Minibinder design against a Nitrososphaerota orotidine 5'-phosphate decarboxylase

The site on this orotidine 5'-phosphate decarboxylase from Nitrososphaerota posed a problem of mixed chemistry. Its helices and loops placed hydrocarbon side chains among charged groups, histidines and exposed backbone, so a binder had to cover the greasy parts without stranding the polar ones. All structures and binding outcomes here were computed, not measured.

The target sequence: MNKIPPYRKRIAQISLANKSFIILALDLESRYQNIRYVQNMIRNLYPFLCAIKMNFHLLLPSNRRTILDINKIIHSYGLQSIADIKLNDIGNTNEVTIKYLHLMGFDSVIVNPIIGEKELSSLVGLAHKIGMGVLSLAYMSHENTREGYGLDVVLRKSNQKEFLPLFEVFVRYAKKSNVDGIIVGATHLKILKHISTLTNIPIYSPGLGTQGGNPKLAIQNGSSYLIMGRSILYSKDKRKTLSRLLELQELRK

The starting 67-residue minibinder: MTKEEIRERIKILEGFLKAYDDYRAAAEEAKKSGDEFLAESYANRGGNNVQYKRKRKELEALEAKLA

Predicted starting complex, target first:
């Protein structure tokens, strides 16, 4: 029986084949309605990318047909597509969501593990059945992230209490659930390095450029993939910017 | 490129290309089992695309160098 390779393997294969670890965050405001603009951008940039990420910038004001058309363009240039909706639902709602995301052309989904280990594992199982990947949040890139992901929590384990930061709990959930990647912001290098010592799950790092994260330092501290938006989208010479970033390839791992 | 580097690149390209063949096969299996939803979704991913054609040509050129 022929099996689709898992998402984690597919994006690694594309990354190796394209010699690229860069994911373009397609954070286009009013321009996402112009599919020709999106197509021309992807046509010009695909050799420097492994995937494209879409969030509510495109998803909320758009429709199912438009998103499918964009994802068909992404696929026609051999890239993967990531749905950044921070999915955090339960049961049948997750199943319906995963099916529609797949039909709309997405290859993976970003999820919020706040739903707990059991629900995260169930969601991963649903996604993997049809070849969807799951990328779980561990630590966001904004300055106030420690008010949530950085909070210290208490875990009860048999007759003992364990005190640890919430992001470590989320890393444990990710490991137990066999997620395809973990989201860790590039603006928090000590936490990034720490997480990289806790797991071999590939780390996806946003927060580069305008939020202050440094691509070289992110890679040196354990990032497997860089999620880059405005610093590419508003660059005067996008191809030169990407080409220069890809020189960092020798520093990966 | 050394012959060892060529063999490694061939392995990488074979993995990349096989994924599209696997999607096409998965679409046919889903169609046989009556799951038209998945059959269409997999078929949309198994197309012969720009990257597939370029990587196929690169693979053939590298294989010729080892002959």

The binder's first helix lay along the target's N-terminal stretch, around I4, R10 and A17. Its second helix faced target H102 and L103, the following loop approached H75 and D107, and its third helix met Y46 and Y77. A script chose the substitutions, and each candidate was compared with the parent, the best design up to that point.

Candidate 1. With F to E at position 37, the modelled interface improved. In the second helix, the phenylalanine had rested against target L103. The glutamate kept that contact and added a salt bridge to target K99. A polar side chain probably suited this charged neighborhood better than an aromatic ring. The candidate became the parent.

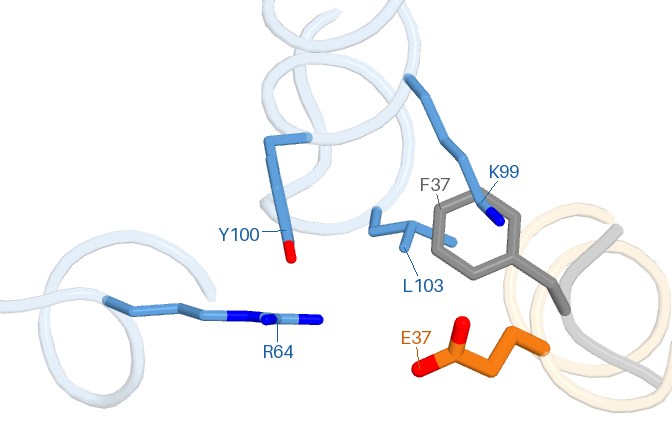
F to E at position 37, with the old side chain gray, the new one orange, and target R64, K99, Y100 and L103 blue. Only one of the repeated predictions is pictured each time, with dashes for its possible hydrogen bonds; some don't hold up in repeat predictions, and the text doesn't count them.

Candidate 2. Combining I to Q at position 12 with L to Y at position 38 left predicted binding about level. In the first helix, the glutamine retained the isoleucine's contact with target L16 but lost A17. In the second, the leucine had only grazed target H102, L103 and I130, whereas the tyrosine lay against all of them and K99. The effects may have cancelled, or both may have been small. Neither substitution was kept.

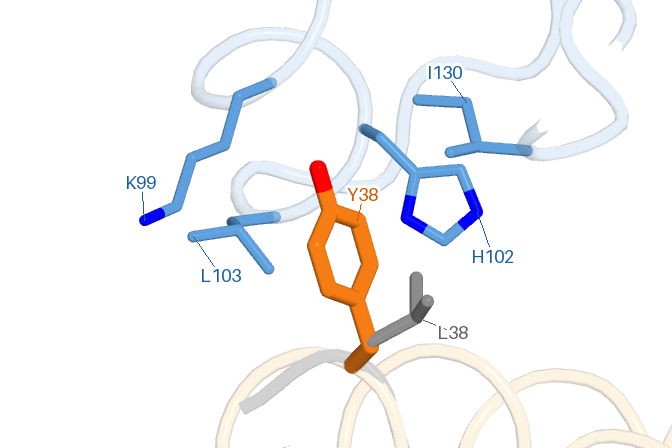
L to Y at position 38, with target K99, H102, L103 and I130.

Candidate 3. G to S at position 15 made no appreciable difference to the score. The glycine, in the first helix, had hardly reached target Q13, and the serine settled against it. So small a contact apparently added little, and the parent stayed.

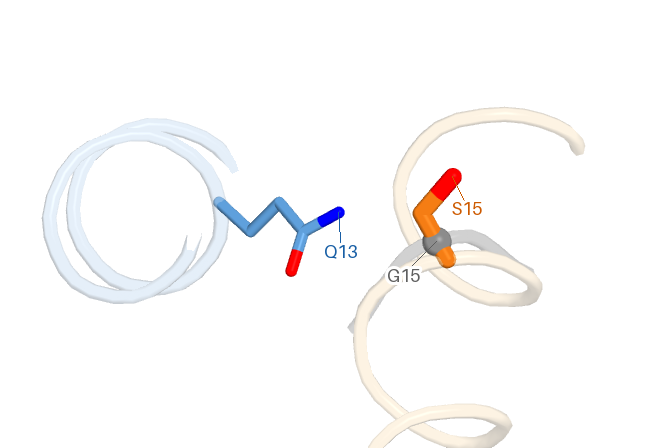
G to S at position 15, beside target Q13.

Candidate 4. R to Y at position 45 was predicted to diminish binding. From the binder's loop, the arginine had lain against target H75, H102 and G105, hydrogen-bonded to the backbone of H102, G105 and F106, and formed a salt bridge with D107. The tyrosine hydrogen-bonded to target H75, Q80 and D107, but gave up the backbone bonds and the charge pairing. Binder S41 also lost its bonds to target H102. A neutral ring seemed a poor replacement for a cation among backbone carbonyls and a carboxylate, and it was rejected.

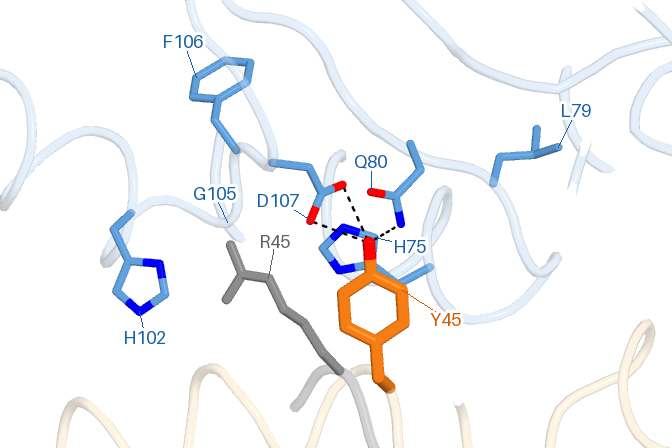
R to Y at position 45, with target H75, Q80, H102, G105, F106 and D107.

Candidate 5. After R to K at position 54, the modelled interface was essentially unchanged. The third-helix arginine had hydrogen-bonded to target Y46, which the lysine merely brushed, while binder D22 gained a contact with target K3. The lost bond appeared dispensable, but the parent was retained.

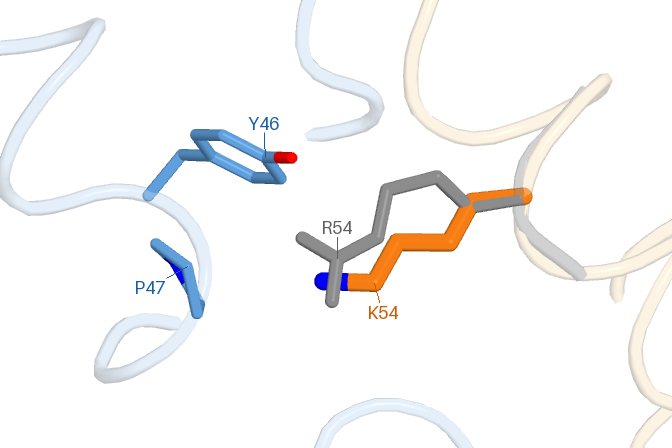
R to K at position 54, near target Y46 and P47.

Candidate 6. L to I at position 38 scored on a par with the parent. Like the leucine, the isoleucine only skimmed target H102 and L103, and it no longer reached I130. Reshaping a side chain so loosely engaged probably had little to alter. It was not carried forward.

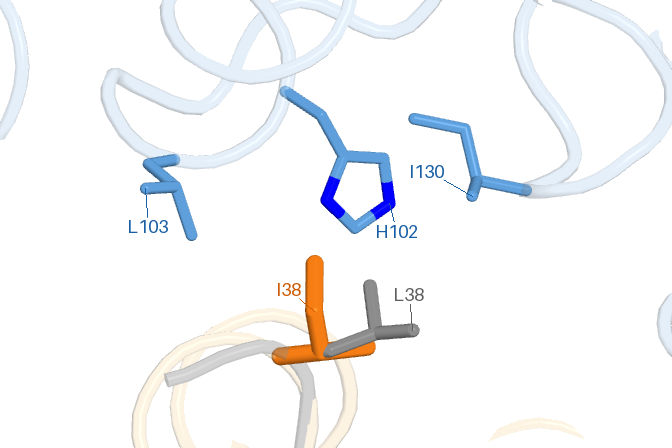
L to I at position 38, with target H102, L103 and I130.

Candidate 7. V to I at position 50 was expected to bind about as well as the parent. Both side chains, early in the third helix, leaned on target Y77. The backbone hydrogen bond to target S76 passed from binder position 50 to Q51, so the interaction was relocated and the extra carbon found no new partner. The valine stayed.

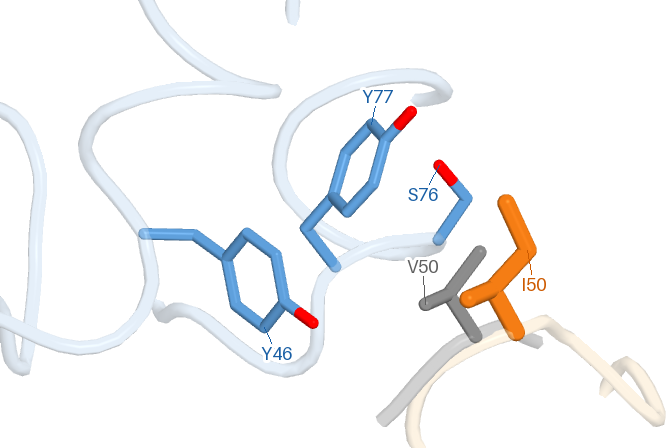
V to I at position 50, with target Y46, S76 and Y77.

Candidate 8. Q to V at position 51 neither raised nor lowered predicted binding appreciably. The valine preserved the glutamine's packing against target Y46 and Y77, but lost the contact with G78 and the hydrogen bond to N18. Elsewhere, binder E40 and N44 gained polar interactions with target K72, while binder S41 lost its bond to the backbone of target H102. These exchanges may have balanced, and the parent stood.

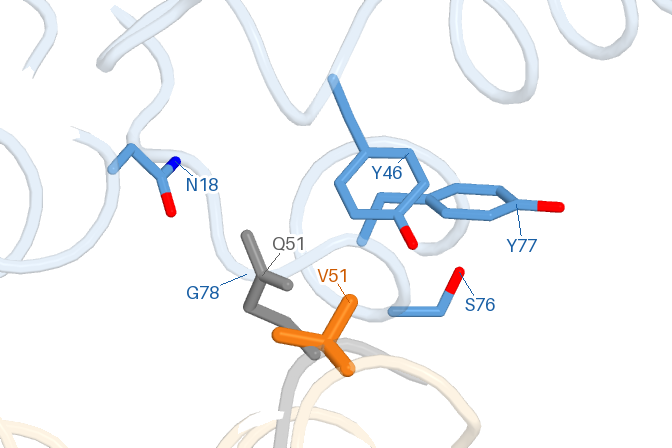
Q to V at position 51, with target N18, Y46, S76, Y77 and G78.

Candidate 9. With R to A at position 45, the modelled interface deteriorated. The arginine's backbone bonds and its salt bridge to target D107 vanished, leaving a methyl group in marginal contact with target H75. Binder Y42 also came away from target I130. Since a small side chain and a bulky one had both fallen short, the likely cause was the loss of the arginine's own interactions. The alanine was discarded.

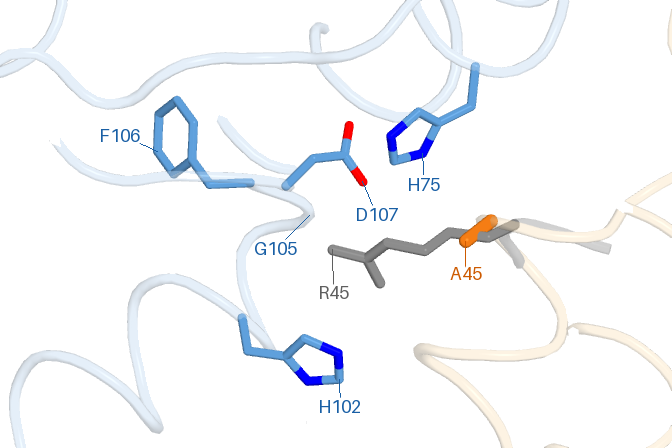
R to A at position 45, with target H75, H102, G105, F106 and D107.

Candidate 10. Y to W at position 23 produced a near tie by the score. The tryptophan covered target I4 and R10 as the first-helix tyrosine had, though without its hydrogen bond to R10. Aromatic packing may have mattered more here than the hydroxyl. The tyrosine remained.

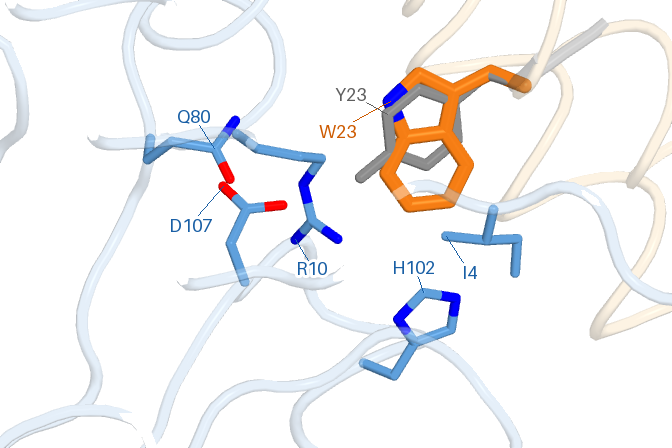
Y to W at position 23, with target I4, R10, Q80, H102 and D107.

Candidate 11. R to E at position 9, together with R to K at position 45, gave what was expected to be a weaker binder. In the first helix, the glutamate turned a like-charge encounter with target K19 into a salt bridge, but surrendered the arginine's packing on A17 and its bonds to the backbone of L16 and A17. The lysine still paired with target D107 and bonded to the backbone of F106, but not to that of H102 or G105. Favorable charges seemingly did not make up for lost backbone bonds, although the blame could not be divided between the substitutions. Both were dropped.

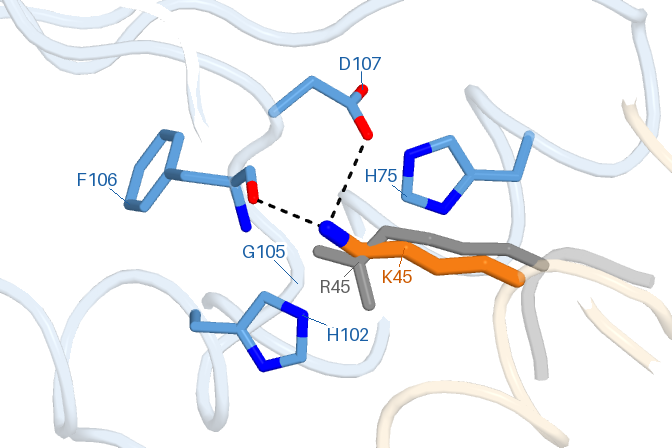
R to K at position 45, with target H75, H102, G105, F106 and D107.

Candidate 12. G to N at position 15 and E to Q at position 37 together left the modelled interface much as it was. The asparagine rested on target Q13, which the glycine had scarcely met. The glutamine kept the glutamate's contact with target L103 but lost the K99 salt bridge. Unless the asparagine compensated, this suggested that the gain in candidate 1 owed more to replacing phenylalanine with a polar residue than to charge. The parent was unchanged.

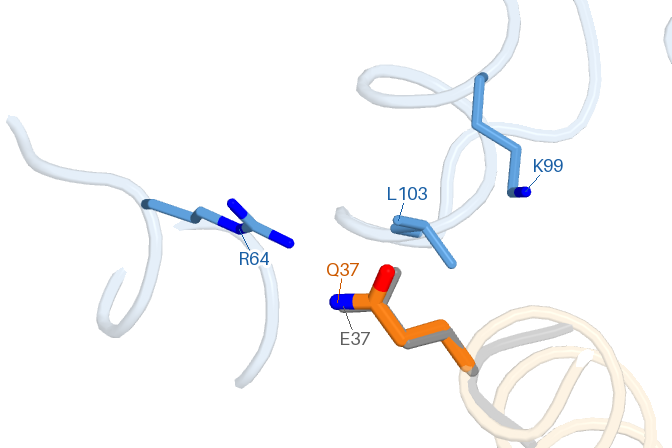
E to Q at position 37, with target R64, K99 and L103.

Candidate 13. S to Y at position 41 was inferior by the score. The second-helix serine had bonded to both the backbone and the side chain of target H102, and touched L103. The tyrosine bonded to and lay against H102, but lost the backbone bond and the L103 contact. Its binder neighbor Y42 also lost its packing on target H102 and its bond to the backbone of I130. The ring was probably too bulky for this close approach, and the serine stayed.

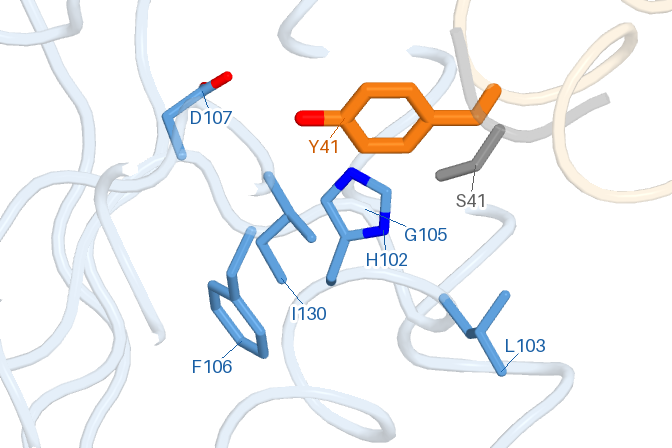
S to Y at position 41, with target H102, L103, G105, F106, D107 and I130.

Candidate 14. Pairing Y to E at position 23 with R to S at position 45 was predicted to diminish binding. The glutamate still touched target I4, and replaced the tyrosine's packing and hydrogen bond at R10 with a salt bridge. The serine made no lasting contact with the target, and binder S41 lost its bonds to target H102. Earlier results made the missing arginine a plausible cause, though the glutamate's effect was not isolated. Neither was adopted.

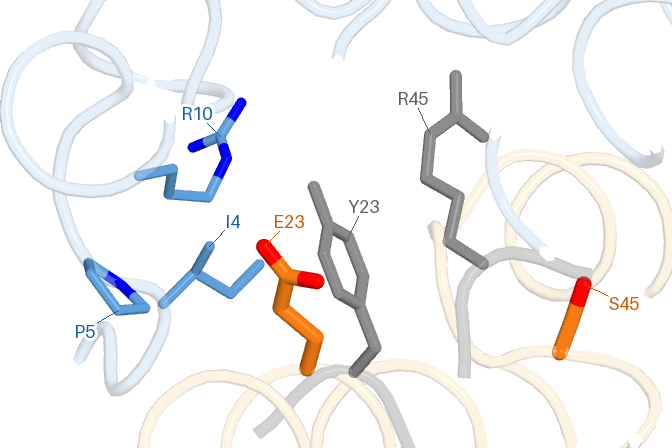
Y to E at position 23 and R to S at position 45, with the old binder overlaid on the new pose and target I4, P5 and R10 drawn.

Candidate 15. G to S at position 15, combined with D to I at position 22, was predicted to boost binding. The serine, like the glycine, only grazed target Q13. The first-helix aspartate had touched target P5, whereas the isoleucine nestled against N2 and I4. In the second helix, binder L38 gained packing on target L103, and binder E40 gained a salt bridge to target R65 and contact with L68. Because the serine alone had been neutral in candidate 3, the isoleucine was the likelier contributor, perhaps by offering target I4 a hydrophobic partner. Both substitutions passed into the new parent.

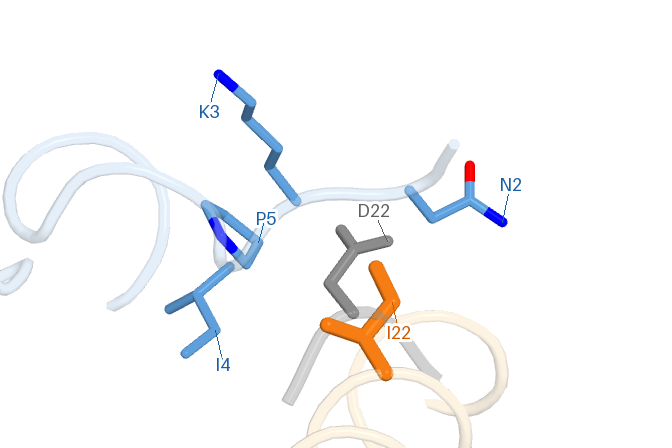
D to I at position 22, with target N2, K3, I4 and P5.

Candidate 16. R to Y at position 45, made in this parent, caused the modelled interface to deteriorate sharply. Here the arginine had packed against target H75 and G105, bonded to the backbone of H102 and paired with D107, despite the nearby positive charge of target R10. The tyrosine kept only the H75 contact. The pose shifted, and binder L38 and E40 lost their recent gains, suggesting that the arginine helped seat the second helix. The candidate was rejected.

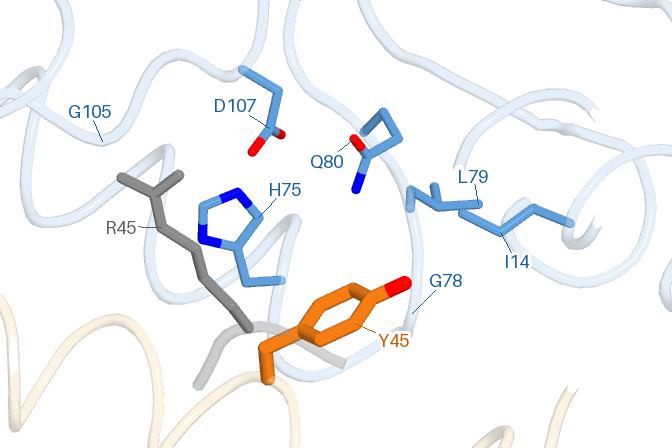
R to Y at position 45, with target I14, H75, G78, L79, Q80, G105 and D107.

Candidate 17. L to S at position 38 with R to Y at position 45 was expected to be a far weaker binder. The serine abandoned the leucine's contact with target L103. The tyrosine touched target H75 and hydrogen-bonded to D107, but lacked the arginine's salt bridge and backbone bond. Binder E37 and E40 lost salt bridges to target R64 and R65, respectively. The tyrosine alone had already caused a large drop, so the serine's share was unclear. The parent stood.

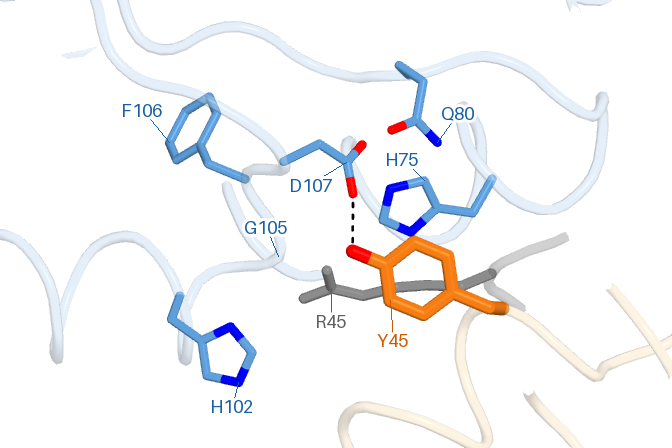
R to Y at position 45, with target H75, Q80, H102, G105, F106 and D107.

Candidate 18. R to Y at position 45 with Q to V at position 51 was inferior by the score. The tyrosine lay against target R10 and H75 and bonded to Q80 and D107, again without the arginine's charge pairing or backbone bond. The valine kept the glutamine's packing on target Y46 and Y77 but lost its hydrogen bond to Y46. The decline was milder than with the tyrosine alone, which the contacts did not clearly explain. Neither substitution was kept.

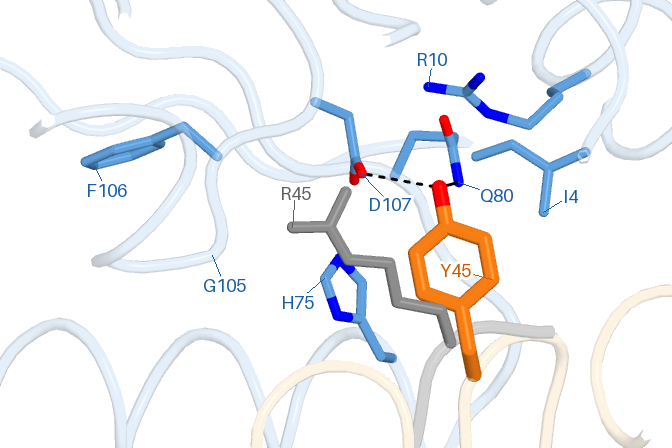
R to Y at position 45, with target I4, R10, H75, Q80, G105, F106 and D107.

The best design overall was candidate 15, carrying F to E at position 37, G to S at position 15 and D to I at position 22. It was far superior to the start by the score, and its interface was predicted with confidence.

The final sequence: MTKEEIRERIKILESFLKAYDIYRAAAEEAKKSGDEELAESYANRGGNNVQYKRKRKELEALEAKLA

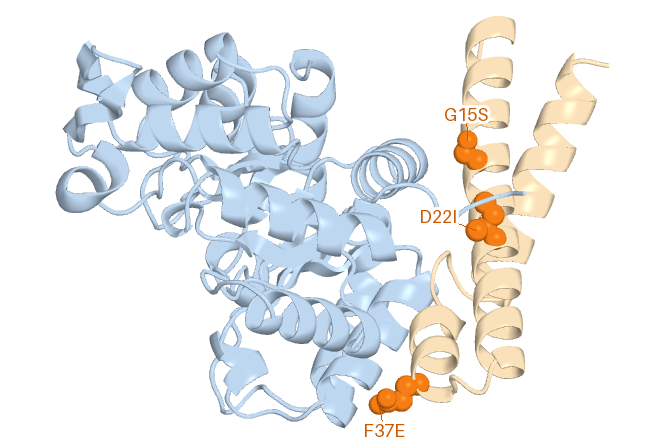
The final complex, with the target pale blue, the binder pale orange, and side chains that differed from the start as orange spheres.

For this target, the predictions favored above all an arginine at binder position 45, reaching target D107 and the backbone of H102. Every candidate that replaced it scored lower, although lysine and serine were tried only alongside other substitutions. They also favored a small hydrogen-bonding residue at binder position 41, beside target H102, and a polar one at position 37, whose glutamate paired with target R64 in the final model. At the target's N-terminus, they favored hydrophobic cover for I4, from isoleucine at binder position 22 and an aromatic ring at 23.

Binder R9, I12 and F16 lay along target I14, L16 and A17, and binder E40 paired with target R65 and K72, though none was tested alone. Binder positions 15, 38, 50, 51 and 54 tolerated the single substitutions tried without predicted gain. The models argued against bulk at position 41, a return to phenylalanine at 37, and trading the arginine at 45 for a neutral side chain, even one that made hydrogen bonds of its own.